# Side-chain swaps in a minibinder against CD209 antigen-like protein C

Our target is rodent CD209 antigen-like protein C, or a portion of it: MRMHTRLQFLKRVSNVAYSHGQEQAKKEKVYKEMTQLKSQINRLCRPCPWDWTVFQGNCYFFSKFQQNWNDSVNACRKLDAQLVVIKSDDEQSFLQQTSKEKGYAWMGLSDLKHEGRWHWVDGSHLLFSFMKYWNKGEPNNEWEEDCAEFRGDGWNDAPCTIKKYWICKKSAMSCTEK

Our starting design is a 67-residue minibinder: MTLDLNMPFEDARRWFPRLERLLERDPDATEADYDRGDQLVQDYLVNYKRRRRAARAGDPDARRAAA

The predicted pose of the binder on its target:
């Protein structure tokens, strides 16, 4: 009885040592495979989805068809994005130039909440320095509900019910190694 | 530097960038000064839309103000 228990103990000690060595080798193999996979994923990492354009850490989707302003807001939400809100002069320049190639497009700016007062869809303020982006003679639409569009070299307003292209914006995916 | 809510649009379009440059160079400027600028552009645009709507209705005084 005690000799069997002693033999079982020695086998367990030997098996534990063998299992520890095999476990250590598996851990090292998994680590190497994870490191290689991480490197491959980083090389395949895309900051933006296919069909989206990257600019300064954000992704922009230029629609392929036209919708009214409210439907454009909802379409961007369905893509986990927002109808574009402009935060800088550089962003405005990029979007304005690109929109010349794609057609007249809605941005996330309207006076729907308070007639004549312009609000972004994210609740941020229209920066007073952005007054310069209105085209000469704009905003000129006298409807109660007006929305802002990219047109030519700057912004125009139009009735929010008019169908236009639209631009969505969302943050780009962070890739740890590029 | 004083904003006239009835100034012609092209004057207002140049006025606000000048305000920004003044605030950027002012060591005493605060976030509240920038917030007031943002409020002023809204007041201007509201007043501008009202003037243009009145000018379409044929009021000669409103047409001058809407310019």
């Amino acid at each position: 009885m005690r000799m069997h228990t002693r033999l079982q103990f020695l086998k367990r000690v030997s098996n534990v040592a063998y299992s520890h060595g095999q476990e250590q080798a598996k851990k090292e193999k998994v680590y190497k495979e994870m490191t290689q996979l991480k490197s491959q994923i980083n090389r395949l990492c895309r900051p933006c989805p296919w069909d989206w354009t990257v600019f300064q850490g954000n992704c922009y989707f230029f629609s392929k068809f036209q919708q009214n302003w409210n439907d454009s807001v909802n379409a961007c939400r369905k893509l986990d994005a927002q109808l574009v809100v402009i935060k800088s002069d550089d962003e405005q320049s990029f979007l304005q130039q690109t929109s010349k190639e794609k057609g007249y497009a809605w941005m996330g700016l309207s006076d729907l909440k308070h007639e004549g007062r312009w609000h972004w869809v994210d609740g941020s303020h229209l920066l007073f320095s952005f007054m310069k982006y209105w085209n000469k003679g704009e905003p000129n639409n006298e409807w109660e509900e007006d929305c802002a569009e990219f047109r030519g070299d700057g912004w125009n307003d139009a009735p929010c019910t008019i169908k236009k292209y639209w631009i969505c914006k969302k943050s780009a995916m962070s890739c740890t190694e590029k | 530097m004083t904003l006239d809510l009835n100034m012609p649009f092209e004057d207002a379009r140049r006025w606000f960038p000048r305000l920004e440059r003044l605030l950027e160079r002012d060591p005493d400027a605060t976030e509240a000064d920038y917030d007031r600028g943002d409020q002023l552009v809204q007041d201007y645009l509201v007043n501008y839309k009202r003037r243009r709507r009145a000018a379409r209705a044929g009021d000669p005084d409103a047409r001058r103000a809407a310019a």

Let's begin with the site. Binder helix 1 lies against the hydrophobic target residues F128 and M131. Helix 2 shares that patch, passes target R117 and W118, and reaches an acidic region formed by D111, E115, E142, E144 and D146. Every residue numbered above 100 belongs to the target, and the lower numbers belong to the binder.

All structures and outcomes here come from a prediction model, with nothing measured. Each candidate is built on the best design so far, which we call the baseline.

## D43W, V46D and R52K

We start with D43W, V46D and R52K, and the predicted effect is strongly negative. In the baseline, D43 forms a salt bridge with target R117, V46 rests against G116 and R117, and R52 touches N140. The candidate has no reliable placement. Losing the bridge and putting a charge where valine packs could both hurt, but we cannot separate the swaps.

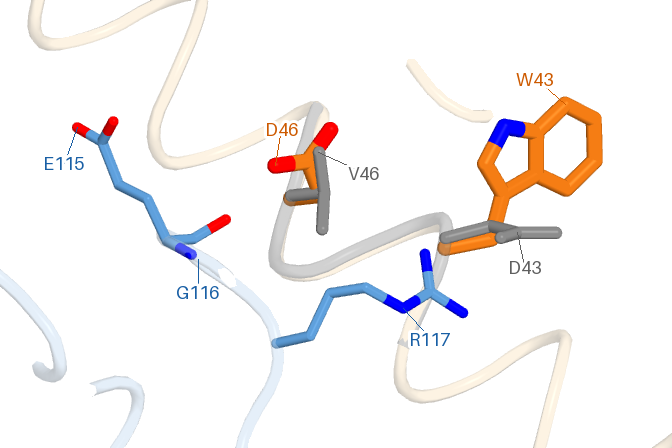
V46D and D43W on the baseline pose near target E115, G116 and R117, with old side chains gray, new ones orange and target residues blue. Only one of the repeated predictions is pictured each time, with dashes for its possible hydrogen bonds; the description keeps to bonds found in a majority of the models.

## F9L, V41L and R56A

With F9L, V41L and R56A, the design is more likely to bind, by the model. L41 keeps valine's contacts with target F128 and M131 and also reaches L126, perhaps filling the hydrophobic patch better. L9 gives up M131, W134 and P139, keeps E138 and adds G137, while A56 drops a salt bridge to E142. Elsewhere, binder E10 gains a hydrogen bond to the G137 backbone. No single swap can take the credit, and all three enter the baseline.

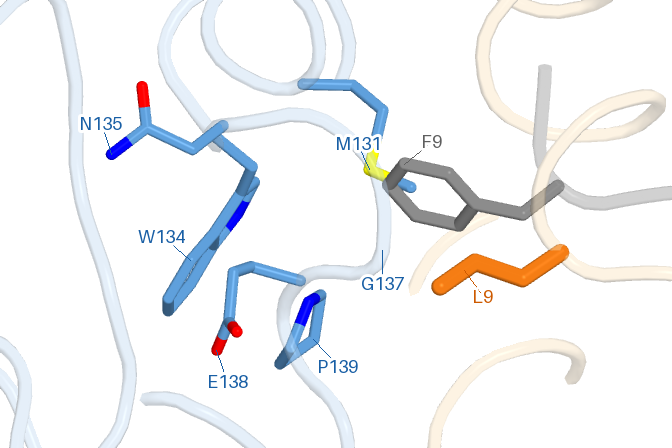
F9L beside target M131, W134, G137, E138 and P139.

## P17E, K49Q and R52D

Next, P17E, K49Q and R52D are predicted to be severely damaging. Consider what K49 does: it forms salt bridges with target D111 and D146 and hydrogen bonds to the backbone of W143 and E144. R52 pairs with E142, while P17 has no lasting contact. Neutralizing one positive charge and reversing another beside these acids may explain why the model finds no convincing pose.

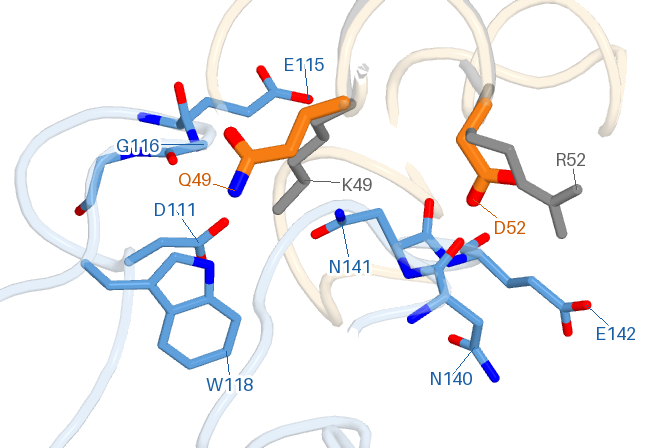
K49Q and R52D on the baseline pose, near target D111, E115, N140 and E142.

## L45W, K49Y and R52T

The candidate with L45W, K49Y and R52T is far less likely to bind, by the model, and its position is uncertain. Tryptophan may be too large for the spot where L45 meets target W118 and P139. Tyrosine and threonine, being neutral, cannot replace the salt bridges of K49 and R52.

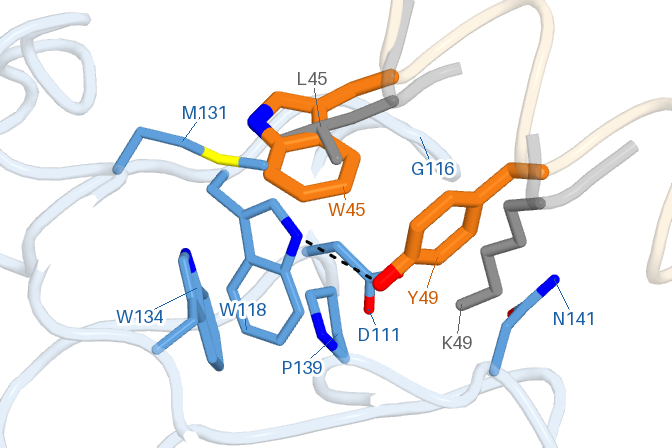
K49Y and L45W among target D111, W118, M131 and P139.

## Y48N and R53N

For Y48N with R53N, the predicted effect is negative. Position 48 only grazes the target loop around P139, before and after. R53, however, trades salt bridges with E115 and E144 for asparagine's hydrogen bond to E115, and binder R52 loses its bridge to E142. Weaker charge pairing is a plausible cause, and we keep the baseline.

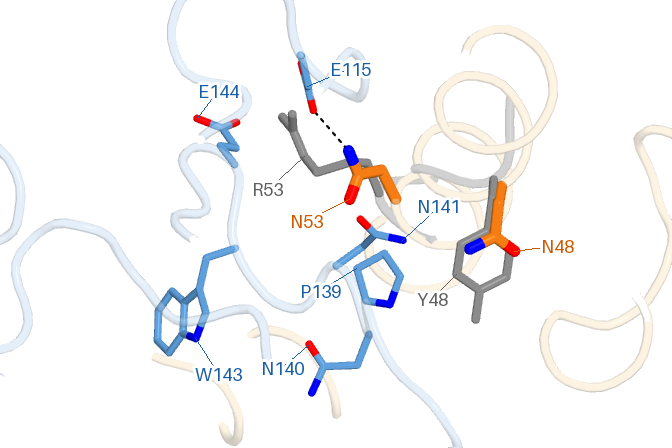
R53N and Y48N near target E115, P139, N141 and E144.

## D38K and L45F

D38K and L45F together are predicted to be highly damaging. D38 lies against target L127 and hydrogen bonds to the backbone of F128, an acceptor role that lysine's side chain cannot fill. Phenylalanine may also crowd leucine's place by W118 and P139. Without a dependable pose, either explanation remains open.

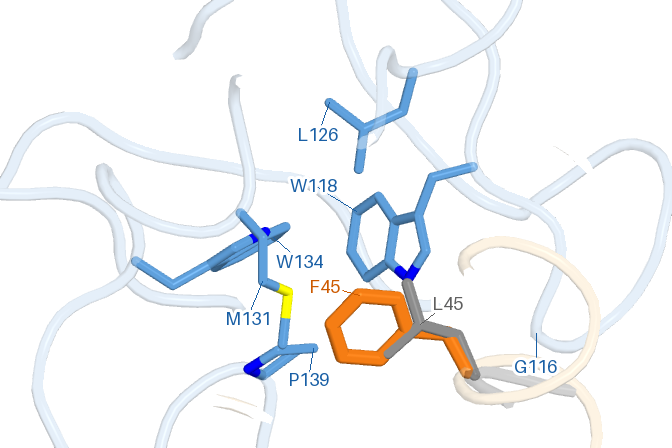
L45F on the baseline pose, beside target W118, M131, W134 and P139.

## G37A and Q42L

What about G37A with Q42L? The predicted effect is sharply negative, and the model cannot place the binder with confidence. Q42 rests on target R117 and hydrogen bonds to the W118 backbone, a bond that leucine's side chain cannot make. G37 just brushes F128, so even an added methyl group might be awkward there.

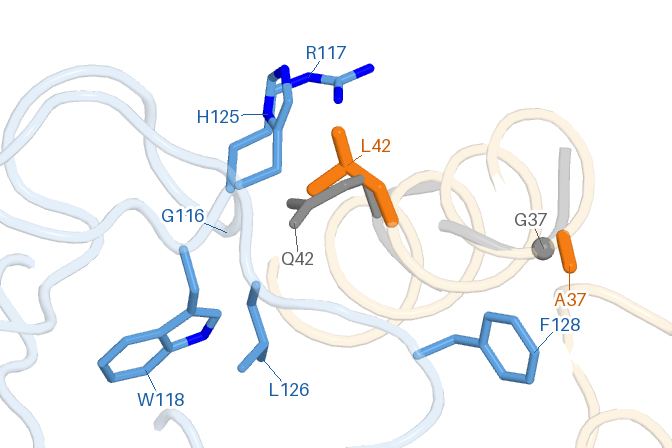
Q42L and G37A on the baseline pose, near target R117, W118 and F128.

## E10K and R52A

Combining E10K and R52A makes the design much less likely to bind, by the model. In the baseline, E10 touches target K136 and bonds to the G137 backbone, while R52 bonds to the N140 backbone and pairs with E142. No clear pose emerges for the candidate. Lysine may repel K136, and alanine offers none of arginine's polar interactions.

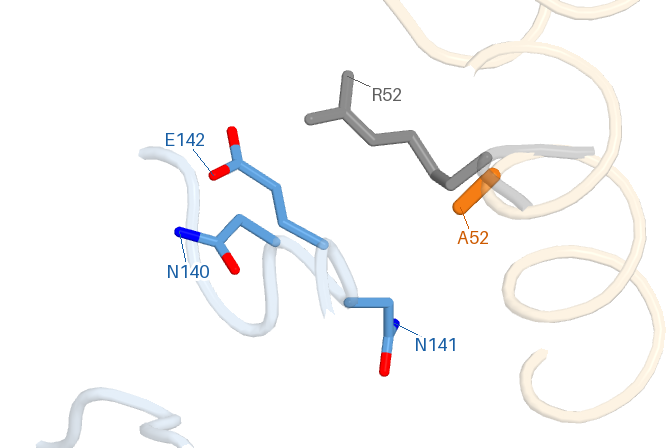
R52A on the baseline pose, beside target N140, N141 and E142.

## L9T and L19F

The pair L9T and L19F is predicted to be damaging. Position 19 contacts target F128 with either side chain. The clearer change is at position 9, where leucine sits against G137 and E138 but the shorter threonine only skims M131 and G137. Binder E10 and R13 also lose contact with K136, suggesting a looser hold on this loop.

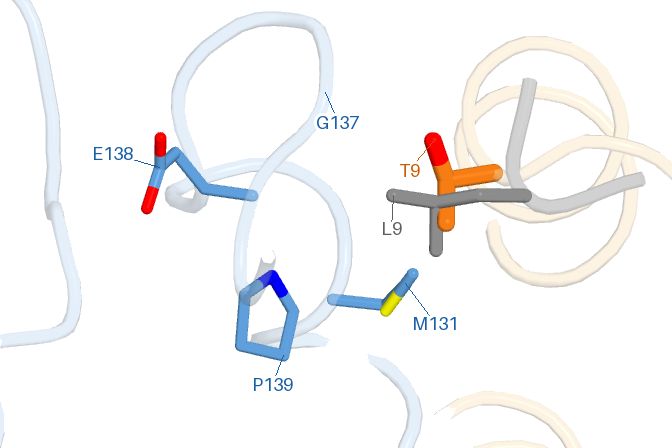
L9T near target M131, G137, E138 and P139.

## D28R and Q39E

Now take D28R and Q39E, whose predicted effect is positive. Position 28, in the binder's loop, has no persistent target contact either way. Q39 grazes target R117, and E39 has no steady partner in this candidate. The contacts don't explain the gain, though longer-range attraction to R117 is possible. Both swaps carry forward.

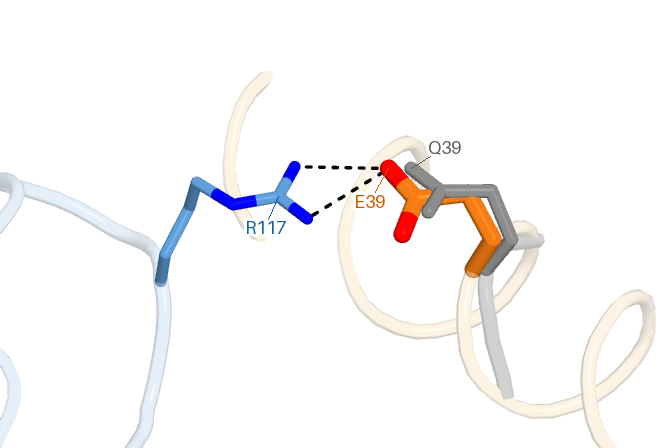
Q39E near target R117.

## D43P and R52V

On this baseline, D43P and R52V are predicted to be very damaging. They remove the charges that pair with target R117 and E142, respectively. Proline also lacks the backbone hydrogen that a helix relies on, so it may distort helix 2. The model settles on no trustworthy arrangement.

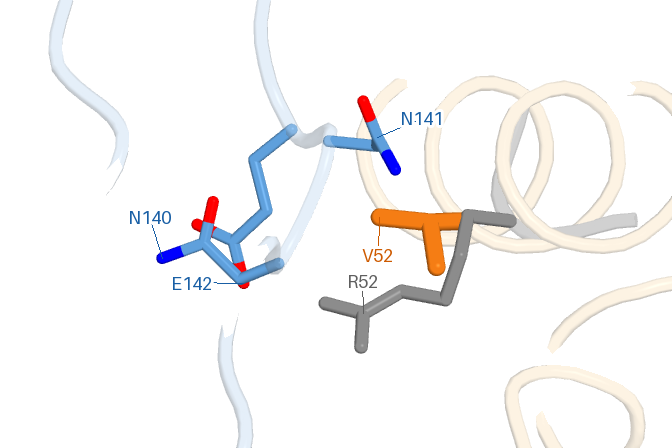
R52V on the baseline pose, beside target N140, N141 and E142.

## F16M and K49R

F16M with K49R has a large negative predicted effect, leaving the pose unresolved. Arginine keeps the charge, but its broad tip may not fit where lysine meets target D111, D146 and the nearby backbone. Methionine, meanwhile, removes an aromatic ring from F128 and M131, so we cannot blame position 49 alone.

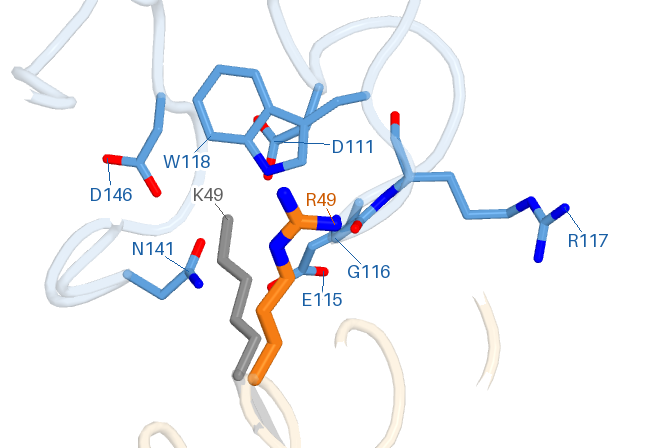
K49R on the baseline pose, among target D111, E115, N141 and D146.

## L22E and E31R

Together, L22E and E31R are predicted to be advantageous. Neither position makes a steady target contact before or after, so direct contacts offer no explanation. The swaps might act through the binder's own fold or charge distribution. Both join the baseline.

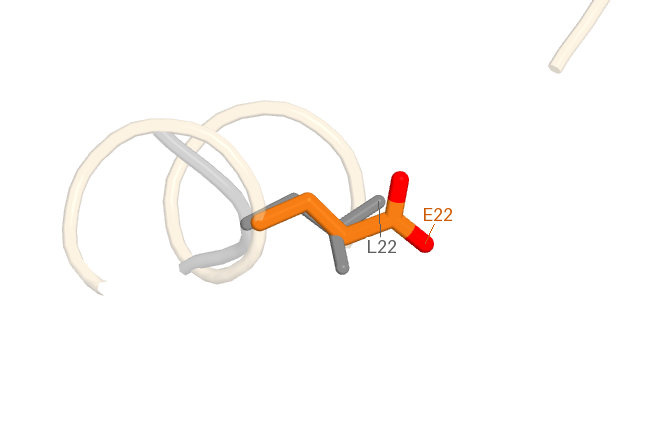
L22E, with no target residue close enough to be drawn.

## R13Y, Q42Y and K49N

By the model, the candidate carrying R13Y, Q42Y and K49N is far less likely to bind. All three original side chains hydrogen bond to target backbone in this baseline: R13 at W134 and N135, Q42 at W118, and K49 at W143 and E144. Such bonds need precise reach, and asparagine also lacks lysine's charge. These changes may account for the lack of a reliable pose.

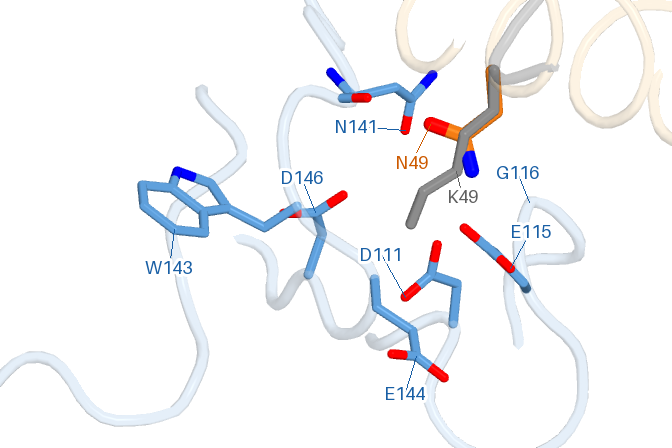
K49N on the baseline pose, near target D111, W143, E144 and D146.

## L9E, L23F and E39P

With L9E, L23F and E39P, the predicted effect is heavily negative, and placement is uncertain. Notice that in the current baseline E39 does form a salt bridge with target R117. Proline removes that charge and may bend the helix. Glutamate at position 9 could repel E138, and a larger residue at 23 could crowd F128.

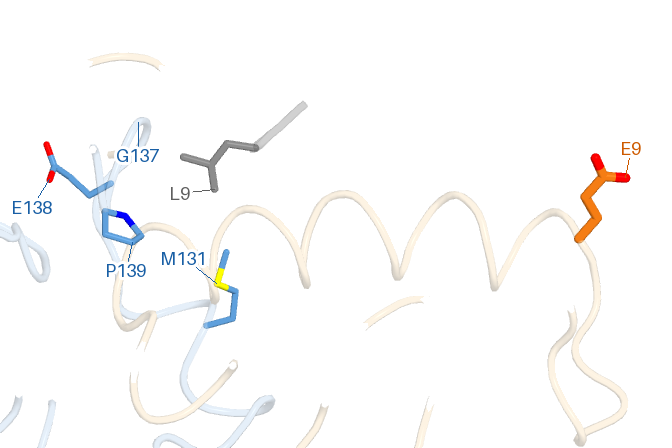
L9E on the baseline pose, beside target M131, G137, E138 and P139.

## E39R and Q42H

E39R and Q42H leave the design less likely to bind, by the model. R39 loses the bridge to target R117 and now shares its charge. H42 leaves R117 and W118 to touch H125 and bond to the L126 backbone. Binder E20 gains a salt bridge with K132, apparently too little to compensate.

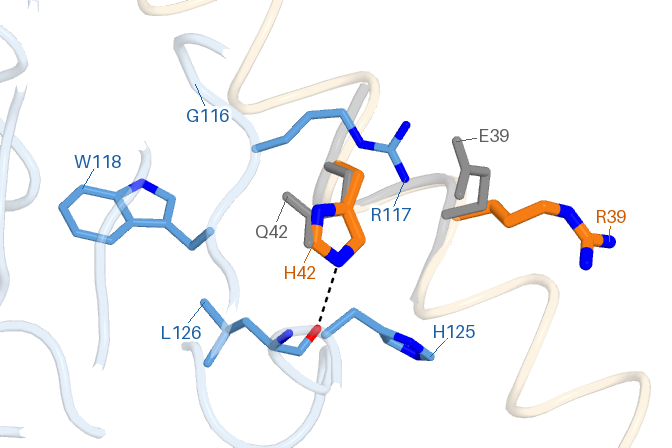
Q42H and E39R near target R117, W118, H125 and L126.

## E10R, G37A and E39R

The swaps E10R, G37A and E39R are predicted to be severely damaging. Arginines replace one glutamate that grazes target K136 and another that pairs with R117, so repulsion is a reasonable suspect. Alanine again adds bulk near F128. The model gives no firm pose that would help us tell these apart.

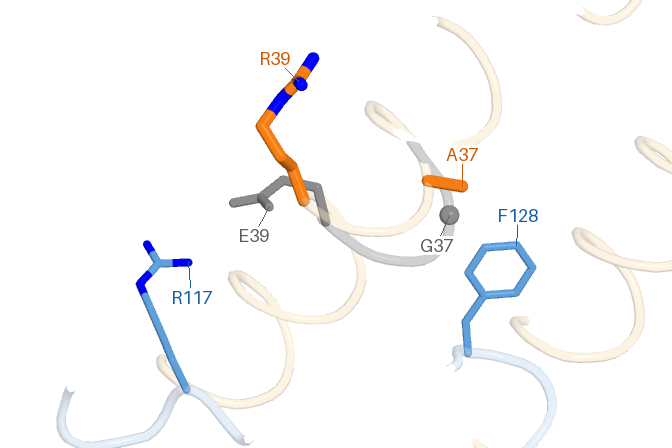
G37A and E39R beside target R117 and F128.

## The resulting design and what the target wants

The best design carries F9L, L22E, D28R, E31R, Q39E, V41L and R56A, and by the model it is far more likely to bind than the start.

Here is its sequence: MTLDLNMPLEDARRWFPRLERELERDPRATRADYDRGDELLQDYLVNYKRRRRAAAAGDPDARRAAA

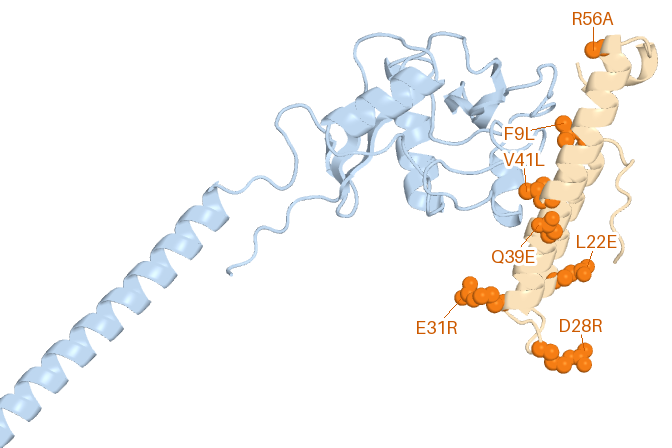
The final complex, with the target pale blue, the binder pale orange and side chains that differ from the start as orange spheres.

So what do the predictions favor? Since the swaps come in groups, each lesson about a single position is an inference.

First, they favor hydrophobic cover for target F128, supplied by binder F16, L19, L23, Y34 and L41. F16 and L41 also meet M131, while leucines at 9 and 45 rest on the loop from G137 to P139.

Second, they favor matched charges along helix 2. Acidic side chains at 39 and 43 face target R117, lysine at 49 reaches D111 and D146, and arginines at 52 and 53 meet E142 and E115. The salt bridge from position 56 appears dispensable.

Third, they favor polar side chains that reach target backbone, as R13, D38, Q42 and K49 do.

The predictions disfavor combinations that replace K49, R52 or Q42, put positive charge at 10, 38 or 39, or make position 9 polar. They also argue against aromatic bulk at 45, alanine at 37 and proline within helix 2.